# Side-chain changes in an antibody against a Streptomyces S1 motif protein

The surface covered by the antibody Fv spanned strands, loops and helices of its target, an S1 motif domain-containing protein from Streptomyces. It mixed exposed tryptophans and aliphatic side chains with acidic and basic groups. All structures and binding outcomes were computed by a model of the interface, and none was measured.

Target sequence: MHEAVSVHQEFDATVTEIAPWGVLVDLGGGVAGLIDNLKLPEWLDDEPLPEVGSVVHVVVLDDARDPVRVSALASDLEIARGHRG

Starting design: VH: QVELVQSGAEVKKPGESLKISCKGSGYTFGSLFSGWVRQAPGKGLEWMGIIYLDRGKTRYSPSFQGQVTISADKSISTAYLQWSSLKASDTAMYYCAREDYSLIPTLFPYWGQGTLVTVSS VL: DIALTQPASVSGSPGQSITISCTGTSSNGEELRFVSWYQQHPGKAPKLMIYEDDLRPSGVSNRFSGSKSGNTASLTISGLQAEDEADYYCSSRDDNNTYVVFGGGTKLTVL

The two are predicted to dock like this:
């Protein structure tokens, strides 16, 4: 399932579940992602978390796990875009 | 390569203040979080806290909350650990550690060489 | 608040496999999450060997493997070599990813 997903790739992901350790998302095509709390700007800024069903823009950090690890931090997006060239 | 270079060893007396540093250099892909880890002589590793360099946000271990101050200067890629009044029990090796962008936070592939702090009369 | 317990020491002979355990205790009874393992030789900084329970960073020998079942994580070193003699620490995060916790460490002796 991770063939279509690679490190530095970006997605508009739909929130599927709120867990104590982060936010679970659907990256599309049935590929699950996890946004760690420390990679979620709302959590870092003590703001309301995204609700189930909302869309969050993310970048893939680690495609070796299921769910795939992603970040919603603008700084991580910028780093990934630099790697893609 | 990523390098974390810490300030030199310190010999201090109880009651003195101290600020030690950890400067990152080289390609620091994803190095937005800097952690501090204490190791008392002959003892294990103890996580002290972490700072998100970009926002200056800190999280402390409950054991260290109020005991130390973690701060940073992002413009020079440097994190700091500071005591206002050292105690003999602060004698330890202090490591800084940083994340890799492609790994989850609080996971530290990069470590400084350590700063030995000795506090004795 | 999660606490991690490791045996104080383990030993093995060259060429054997050994396993180091790391057992978590949580006030809420939740399972360990995102376990990592660090190797530390005397006088050196720790080195990340395993992350997210069972993944190896680039450059770490496949003789090192991790696993997790319930509240117990394990580091297994196969084909034991003299250079594997070191202290090994597991680490985990608390329930809300607010703190990192280390286990007490395990001294591995290669006999």
């Amino acid at each position: 399932m991770h063939e279509a997903v690679s490190v530095h790739q970006e997605f508009d992901a739909t929130v599927t579940e709120i867990a104590p350790w982060g936010v679970l998302v659907d990256l599309g095509g049935g590929v699950a992602g996890l946004i760690d709390n420390l990679k979620l700007p709302e959590w870092l800024d003590d703001e309301p978390l995204p609700e189930v069903g909302s869309v969050v823009h993310v970048v893939v950090l680690d495609d070796a796990r299921d769910p795939v690890r992603v970040s919603a931090l603008a700084s991580d997006l910028e780093i990934a875009r630099g790697h893609r060239g | 390569q990523v390098e974390l270079v810490q300030s030199g060893a310190e010999v201090k007396k109880p009651g003195e203040s101290l600020k030690i540093s950890c400067k990152g250099s080289g390609y620091t892909f994803g190095s937005l979080f800097s952690g501090w880890v204490r190791q008392a002589p002959g003892k294990g590793l103890e996580w002290m806290g972490i700072i998100y360099l970009d926002r200056g946000k800190t999280r402390y271990s409950p054991s260290f909350q109020g005991q130390v101050t973690i701060s940073a200067d992002k413009s020079i890629s440097t994190a700091y650990l500071q005591w206002s009044s050292l105690k003999a029990s602060d004698t330890a090796m202090y490591y800084c550690a940083r994340e890799d962008y492609s790994l989850i936070p609080t996971l530290f592939p990069y470590w400084g060489q350590g700063t030995l702090v000795t506090v004795s009369s | 608040d999660i606490a991690l317990t490791q045996p104080a020491s383990v030993s093995g002979s060259p060429g054997q496999s050994i396993t180091i355990s790391c057992t978590g205790t949580s006030s809420n009874g939740e399972e360990l999450r995102f376990v990592s393992w660090y190797q530390q030789h005397p006088g050196k900084a720790p080195k990340l060997m395993i992350y997210e329970d069972d993944l190896r960073p680039s450059g770490v020998s496949n003789r090192f493997s991790g696993s997790k079942s319930g509240n117990t994580a394990s580091l297994t070193i196969s084909g034991l070599q003299a250079e594997d003699e070191a202290d090994y620490y597991c680490s985990s995060r608390d329930d809300n990813n607010t703190y990192v916790v280390f286990g007490g460490g395990t001294k591995l002796t290669v006999l």

Numbering runs sequentially along each chain. Antibody residues are marked heavy or light, and all others belong to the target. Each variant was made from, and compared with, the best design so far, termed the template. Its changes were carried forward only if predicted binding improved.

## 1. Heavy Phe29Asn + light Phe34Ser + light Leu55Tyr

Light Phe34 lay against target Trp21 and Leu34, and light Leu55 against Arg65, while heavy Phe29 had no stable contact. The changes were predicted to be neutral for binding. Light Ser34 lost both contacts, but heavy Asn29 reached Ile79 and light Tyr55 added a hydrogen bond to the Ala64 backbone, so gains may have offset losses.

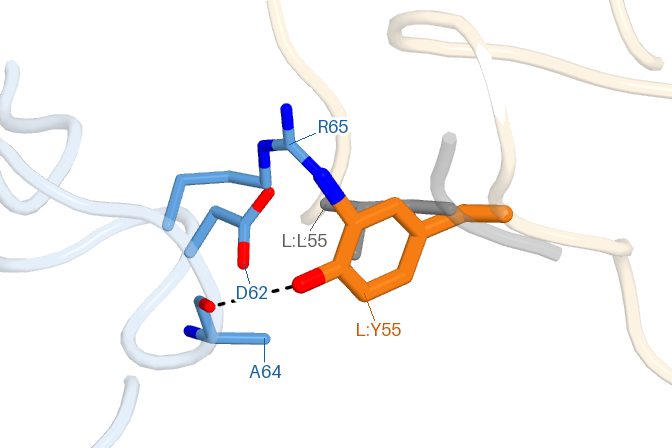
Light Leu55Tyr near target Asp62, Ala64 and Arg65, with the old side chain gray, the new one orange and target residues blue. Here and below, any dashes link polar atoms that lie close in one sampled model; the discussion ignores those that don't recur across predictions.

## 2. Heavy Tyr101Arg + light Glu52Trp

Heavy Tyr101, in CDR-H3, hydrogen-bonded to His8 and nestled against Leu61, Asp76 and Ile79. Light Glu52 formed salt bridges with Arg65 and Arg69. The variant's predicted affinity trailed the template's. Heavy Arg101 paired with Asp76 but left His8 and Leu61, while light Trp52 touched both arginines without balancing their charge. Either loss could have outweighed the new salt bridge.

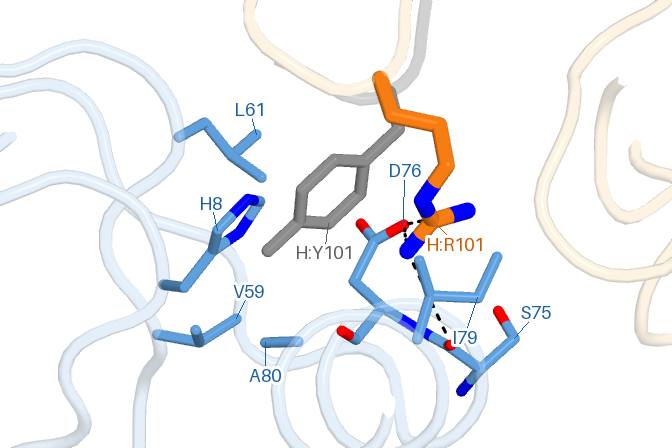
Heavy Tyr101Arg near target His8, Leu61, Asp76 and Ile79.

## 3. Heavy Glu99Asp + heavy Ile104Arg + light Arg33Phe

Heavy Glu99 formed a salt bridge with Lys39, heavy Ile104 touched Arg69, and light Arg33 rested on Trp21. With these changes, modelled binding held steady. The shorter heavy Asp99 lost Lys39, perhaps compensated by a new salt bridge from heavy Arg104 to Asp36. Light Phe33 still covered Trp21.

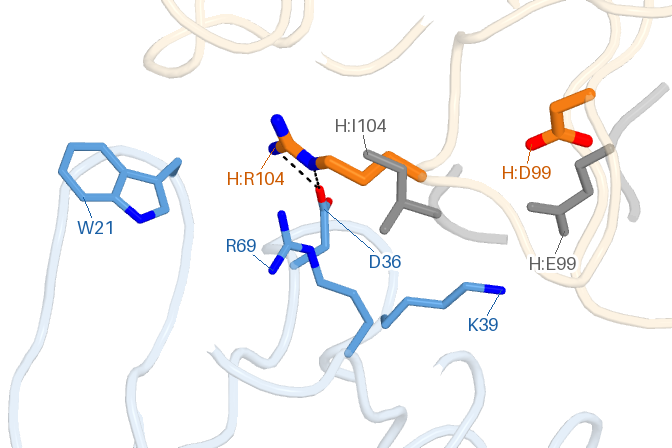
Heavy Ile104Arg + heavy Glu99Asp near target Asp36, Lys39 and Arg69.

## 4. Heavy Leu32Ile + light Asn97Asp

Heavy Leu32 had no lasting contact, whereas light Asn97 lay on Trp21 and hydrogen-bonded to its backbone. With both changes in place, predicted binding stayed level. The new residues only grazed the target, suggesting that this particular link to Trp21 was dispensable.

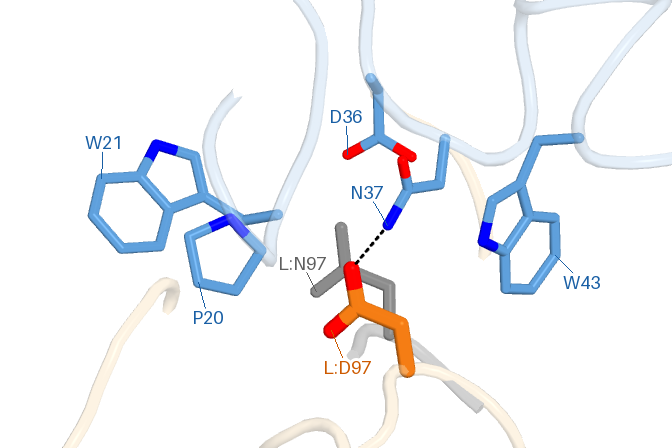
Light Asn97Asp near target Trp21, Asp36 and Trp43.

## 5. Heavy Asp54Gly + light Phe34Leu + light Arg93Tyr

Heavy Asp54 brushed Ser75, light Phe34 covered Trp21 and Leu34, and light Arg93 formed a salt bridge with Asp36. Under this variant, interaction was predicted to be strongly disfavoured. No reliable bound arrangement emerged, so new contacts could not be read. Losing the charge opposite Asp36 was a plausible but unisolated cause.

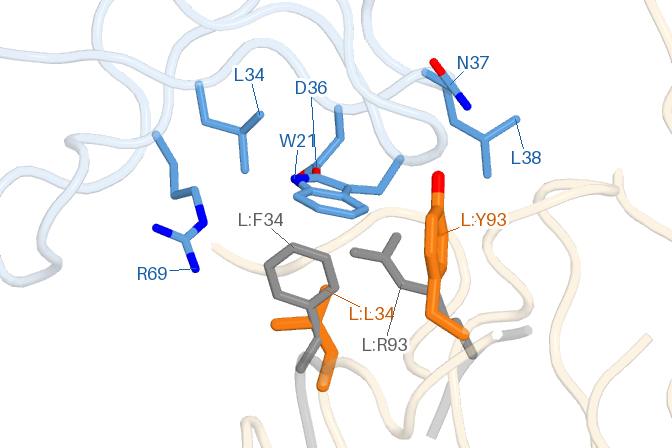
Light Phe34Leu + light Arg93Tyr with target Trp21, Leu34 and Asp36.

## 6. Heavy Ser102Val + heavy Ile104Asp + light Asp54Tyr

Heavy Ser102 skimmed Leu61 and Asp62, heavy Ile104 touched Arg69, and light Asp54 paired with Arg65. The combination was expected to be neutral for binding. Light Tyr54 lost the salt bridge and heavy Asp104 sat near the like-charged Asp36. Heavy Val102 may have compensated by meeting Asp62 and making a backbone hydrogen bond to Arg65.

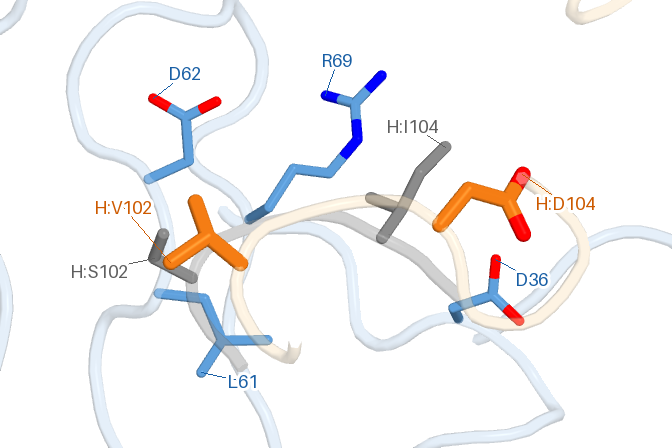
Heavy Ser102Val + heavy Ile104Asp near target Asp36, Asp62 and Arg69.

## 7. Heavy Asp54Asn + heavy Arg59Gln + light Glu52Arg

Heavy Asp54 scarcely reached Ser75, heavy Arg59 lay on Trp43, and light Glu52 bridged Arg65 and Arg69. Computed affinity fell far short of the template's. The model found no dependable placement for the antibody. An arginine facing two target arginines would probably be repelled, although the heavy-chain changes may have contributed.

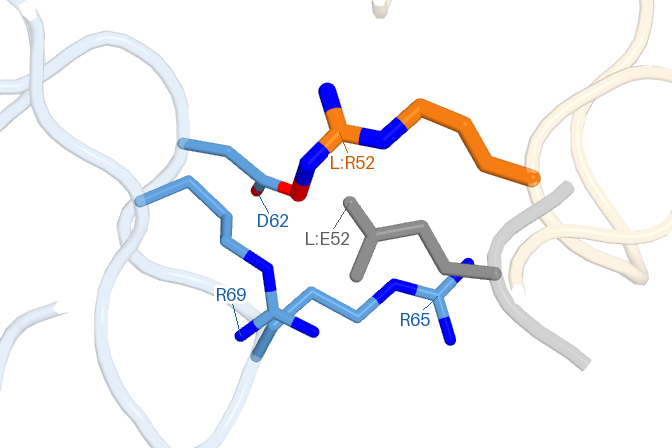
Light Glu52Arg with target Asp62, Arg65 and Arg69.

## 8. Light Arg33Ala + light Asn96Phe + light Asn97Ser

Light Arg33 and light Asn97 both touched Trp21, and light Asn96 made a backbone hydrogen bond to Asn37. With these changes, predicted binding weakened. None of the replacements held a firm contact, and heavy Lys57 lost its salt bridge to Asp46. Removing several supports around Trp21 and Asn37 together probably cost more than the single loss in variant 4.

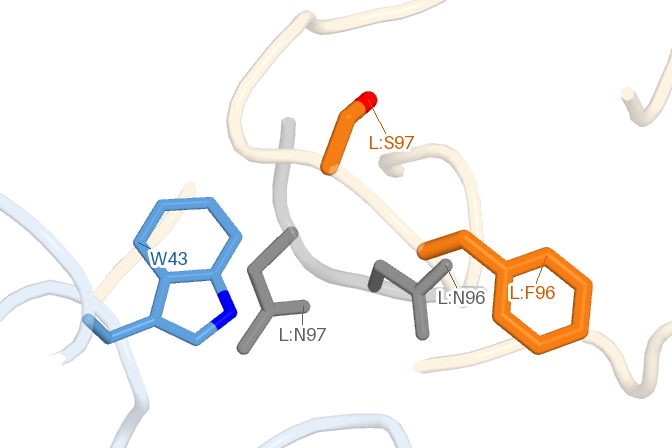
Light Asn97Ser + light Asn96Phe near target Trp43, with the old binder laid onto the new pose.

## 9. Heavy Phe33Tyr + heavy Ser102Arg + light Asp95Lys

Heavy Phe33, in CDR-H1, rested on Leu38. Heavy Ser102 only skimmed Leu61 and Asp62, as light Asp95 did Pro20 and Trp21. With the changes in place, predicted binding rose, and this variant became the template.

Heavy Tyr33 kept Leu38, hydrogen-bonded to its backbone and reached Leu44. Heavy Arg102 met Val7, while light Lys95 stayed peripheral. A hydroxyl anchoring an already packed ring offered a plausible explanation, though no change was tested alone. Elsewhere, some contacts lapsed, including the salt bridge from heavy Lys57 to Asp46.

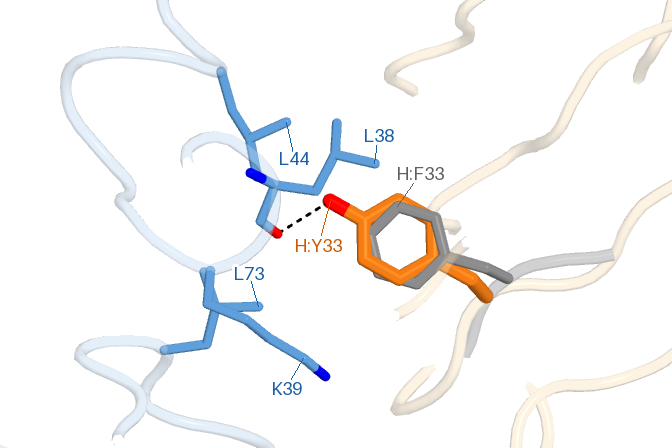
Heavy Phe33Tyr near target Leu38, Lys39 and Leu44.

## 10. Heavy Tyr101Ala + light Asn97Arg

Heavy Tyr101 still engaged His8, Leu61, Asp76 and Ile79, while light Asn97 touched Trp21 and now hydrogen-bonded to Asp36. Under this variant, modelled interaction was heavily disfavoured. Heavy Ala101 hardly reached the target, light Arg97 found no stable partner, and light Asn96 lost its bond to Asn37. Alanine was probably too small to replace the ring, with the disturbed CDR-L3 perhaps adding to the cost.

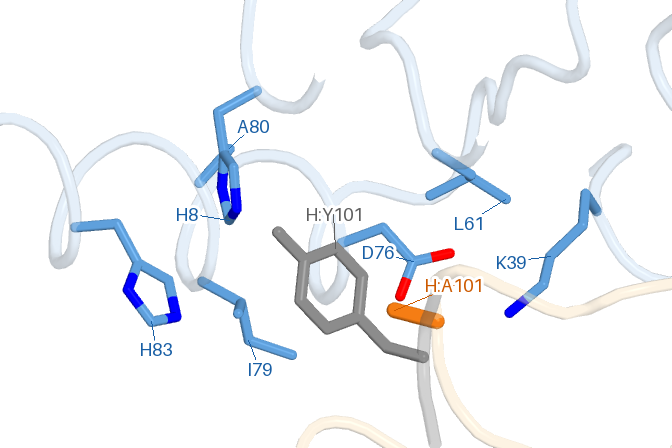
Heavy Tyr101Ala near target His8, Leu61, Asp76 and Ile79.

## 11. Light Arg93His + light Asn96Lys

Light Arg93 paired with Asp36, and light Asn96 bonded through its backbone to Asn37. The changes were predicted to be detrimental to binding. Light Lys96 preserved the backbone bond, but the shorter, largely uncharged light His93 lost Asp36. As in variant 5, this implicated the salt bridge, although hydrogen bonds to Trp43 and Arg65 also disappeared.

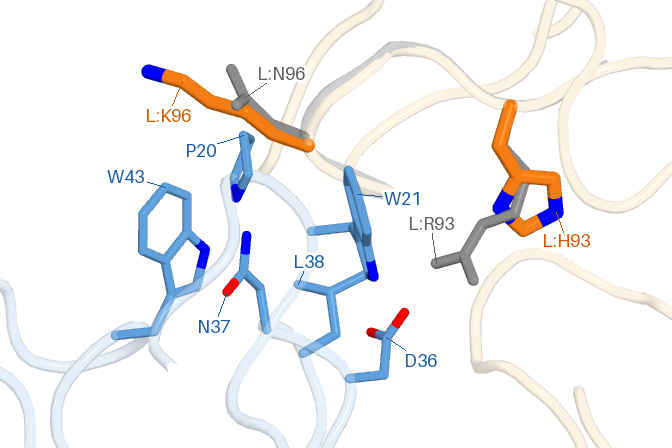
Light Asn96Lys + light Arg93His near target Trp21, Asp36 and Asn37.

## 12. Heavy Tyr101Phe + light Asn96Phe + light Asn97Ser

The three original residues hydrogen-bonded to His8, Asn37 and Asp36, respectively. The affinity predicted for the variant trailed that of the template. Heavy Phe101 retained Leu61 and Ile79 but lost His8 and Asp76. Light Phe96 kept the backbone bond and gained Pro20, whereas light Ser97 made only glancing contacts. The missing tyrosine hydroxyl may have mattered, but both light-chain changes had also accompanied the decline in variant 8.

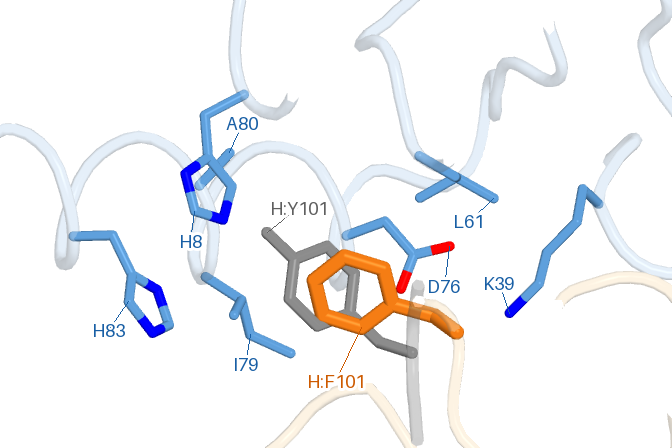
Heavy Tyr101Phe near target His8, Leu61 and Ile79.

## 13. Heavy Tyr33Leu + heavy Lys57Leu + light Phe34Tyr

Heavy Tyr33 engaged Leu38 and Leu44, heavy Lys57 lay along Leu44 and Asp45, and light Phe34 now merely brushed Arg69. With these changes, computed binding weakened. Heavy Leu33 lost the hydrogen bond and scarcely reached Leu38, heavy Leu57 kept only Leu44, and light Tyr34 remained marginal. Hydrophobicity alone thus seemed insufficient at heavy position 33.

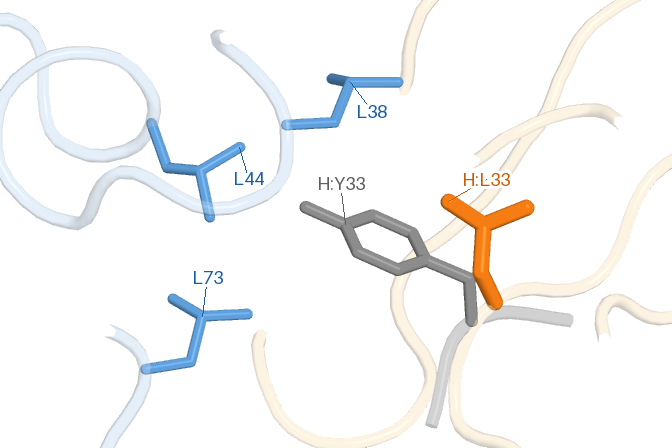
Heavy Tyr33Leu near target Leu38, Leu44 and Leu73.

## 14. Heavy Arg102Ile + light Arg33His

Heavy Arg102 touched Val7, and light Arg33 rested on Trp21. With both replaced, predicted binding fell sharply. Neither new residue made more than a faint contact, and hydrogen bonds from heavy Tyr52 to Ser75 and heavy Arg59 to Trp43 vanished. Poorer cover of Trp21 or a shifted CDR-H3 may have contributed, but the contacts did not fully explain so large a fall.

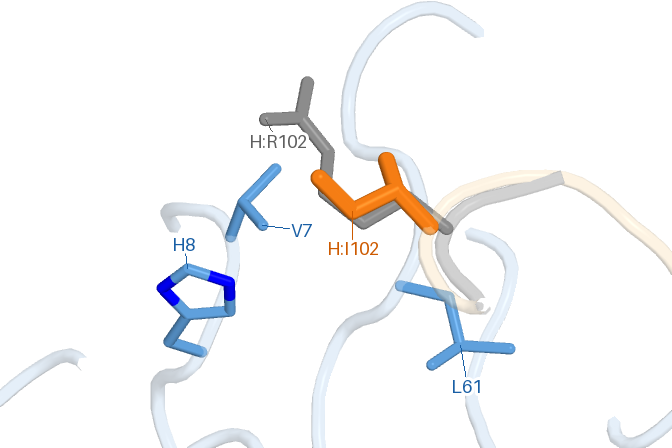
Heavy Arg102Ile near target Val7, His8 and Leu61.

## 15. Heavy Arg55Asn + heavy Arg59Phe

In CDR-H2, heavy Arg55 formed a salt bridge with Asp45, and heavy Arg59 hydrogen-bonded to the Trp43 backbone. Interaction was predicted to be favoured under this variant, which became the template.

Heavy Phe59 settled against Leu38 and Trp43, while heavy Asn55 only grazed Leu44 and Asp45. Covering this hydrophobic patch with a ring probably outweighed two polar interactions that had to compete with water, although the changes were not separated.

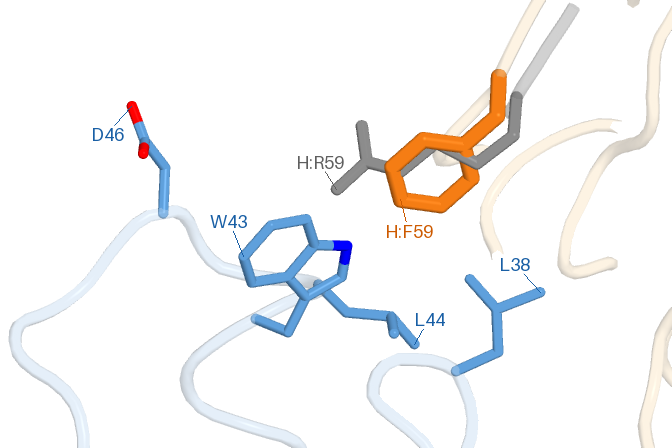
Heavy Arg59Phe near target Leu38, Trp43 and Leu44.

## 16. Heavy Asn55Gly + heavy Arg102Gln + light Asp54Glu

Heavy Asn55 skimmed Leu44 and Asp45, heavy Arg102 now only brushed the surface around Val7, and light Asp54 paired with Arg65. The changes were predicted to be neutral for binding. Heavy Gln102 stayed marginal, and the other two made no lasting contact. As in variant 6, the salt bridge from light position 54 appeared expendable.

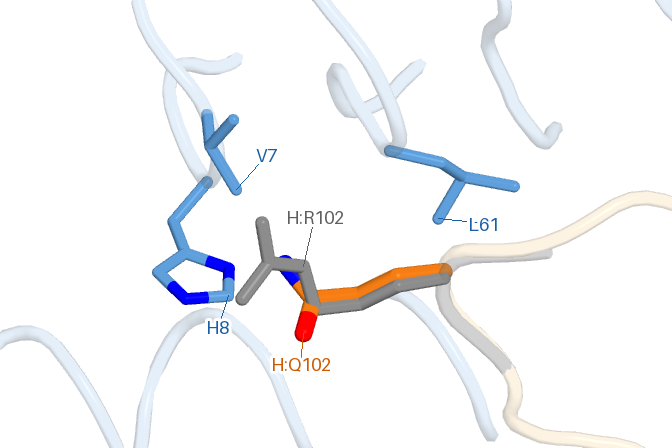
Heavy Arg102Gln near target Val7, His8 and Leu61.

## 17. Heavy Phe59Arg + light Asn96Phe

Heavy Phe59 covered Leu38 and Trp43, while light Asn96 touched Trp43 and bonded to Asn37. Modelled affinity trailed that of the template. Heavy Arg59 exchanged its packing for a hydrogen bond to the Trp43 backbone and a salt bridge with Asp46, and heavy Lys57 left Leu44. Light Phe96 kept its contacts and added Pro20. Loss of the heavy-chain ring seemed the likelier cause, though every variant containing light Phe96 had fared worse.

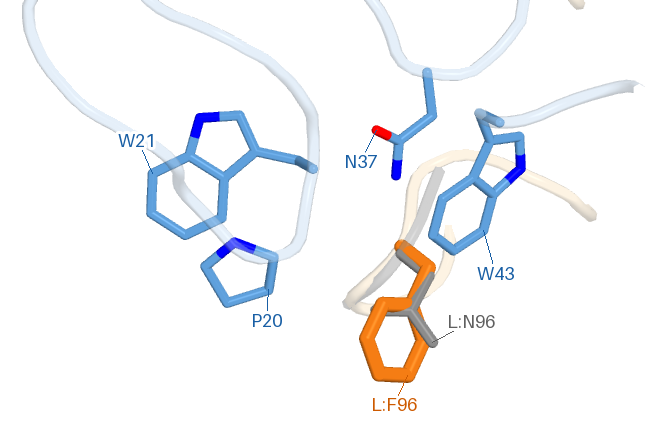
Light Asn96Phe near target Pro20, Asn37 and Trp43.

## The final design and the preferences of the target

The best design was variant 15, carrying heavy Phe33Tyr + heavy Arg55Asn + heavy Arg59Phe + heavy Ser102Arg + light Asp95Lys. Its predicted binding was far better than that of the starting design, with moderate confidence in the modelled interface.

Final design: VH: QVELVQSGAEVKKPGESLKISCKGSGYTFGSLYSGWVRQAPGKGLEWMGIIYLDNGKTFYSPSFQGQVTISADKSISTAYLQWSSLKASDTAMYYCAREDYRLIPTLFPYWGQGTLVTVSS VL: DIALTQPASVSGSPGQSITISCTGTSSNGEELRFVSWYQQHPGKAPKLMIYEDDLRPSGVSNRFSGSKSGNTASLTISGLQAEDEADYYCSSRDKNNTYVVFGGGTKLTVL

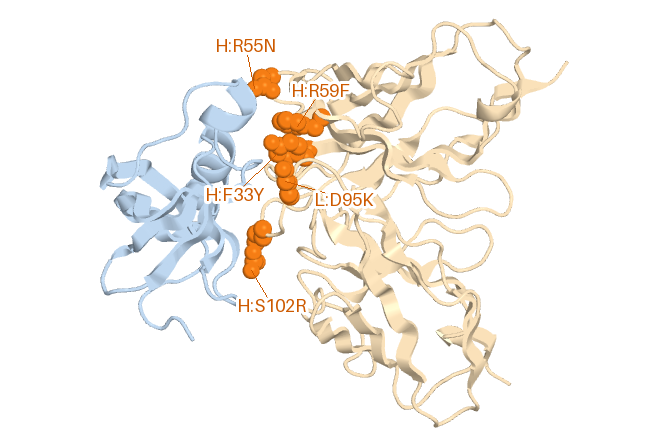
The final complex, with the target pale blue, the binder pale orange and side chains differing from the start as orange spheres.

The predictions favoured aromatic rings on the target's hydrophobic patches: tyrosine at heavy 33 against Leu38, phenylalanine at heavy 59 against Leu38 and Trp43, and tyrosine at heavy 101 against Leu61 and Ile79. The tyrosines also supplied hydrogen bonds, to the Leu38 backbone and His8. Complementary charge was favoured at two sites, with light Arg93 facing Asp36 and light Glu52 facing Arg65 and Arg69. Light position 33 appeared to need a side chain able to cover Trp21, such as arginine or phenylalanine. Heavy Tyr52 and heavy Pro105 also sat in the interface but were never varied.

The predictions argued against shrinking or charging those aromatic residues, removing either of the two charges, or stripping several contacts around Trp21 at once. They were more tolerant at heavy 55, heavy 99 and light 54, where salt bridges were lost without net cost. Because every variant combined changes, these preferences remained inferences about individual positions.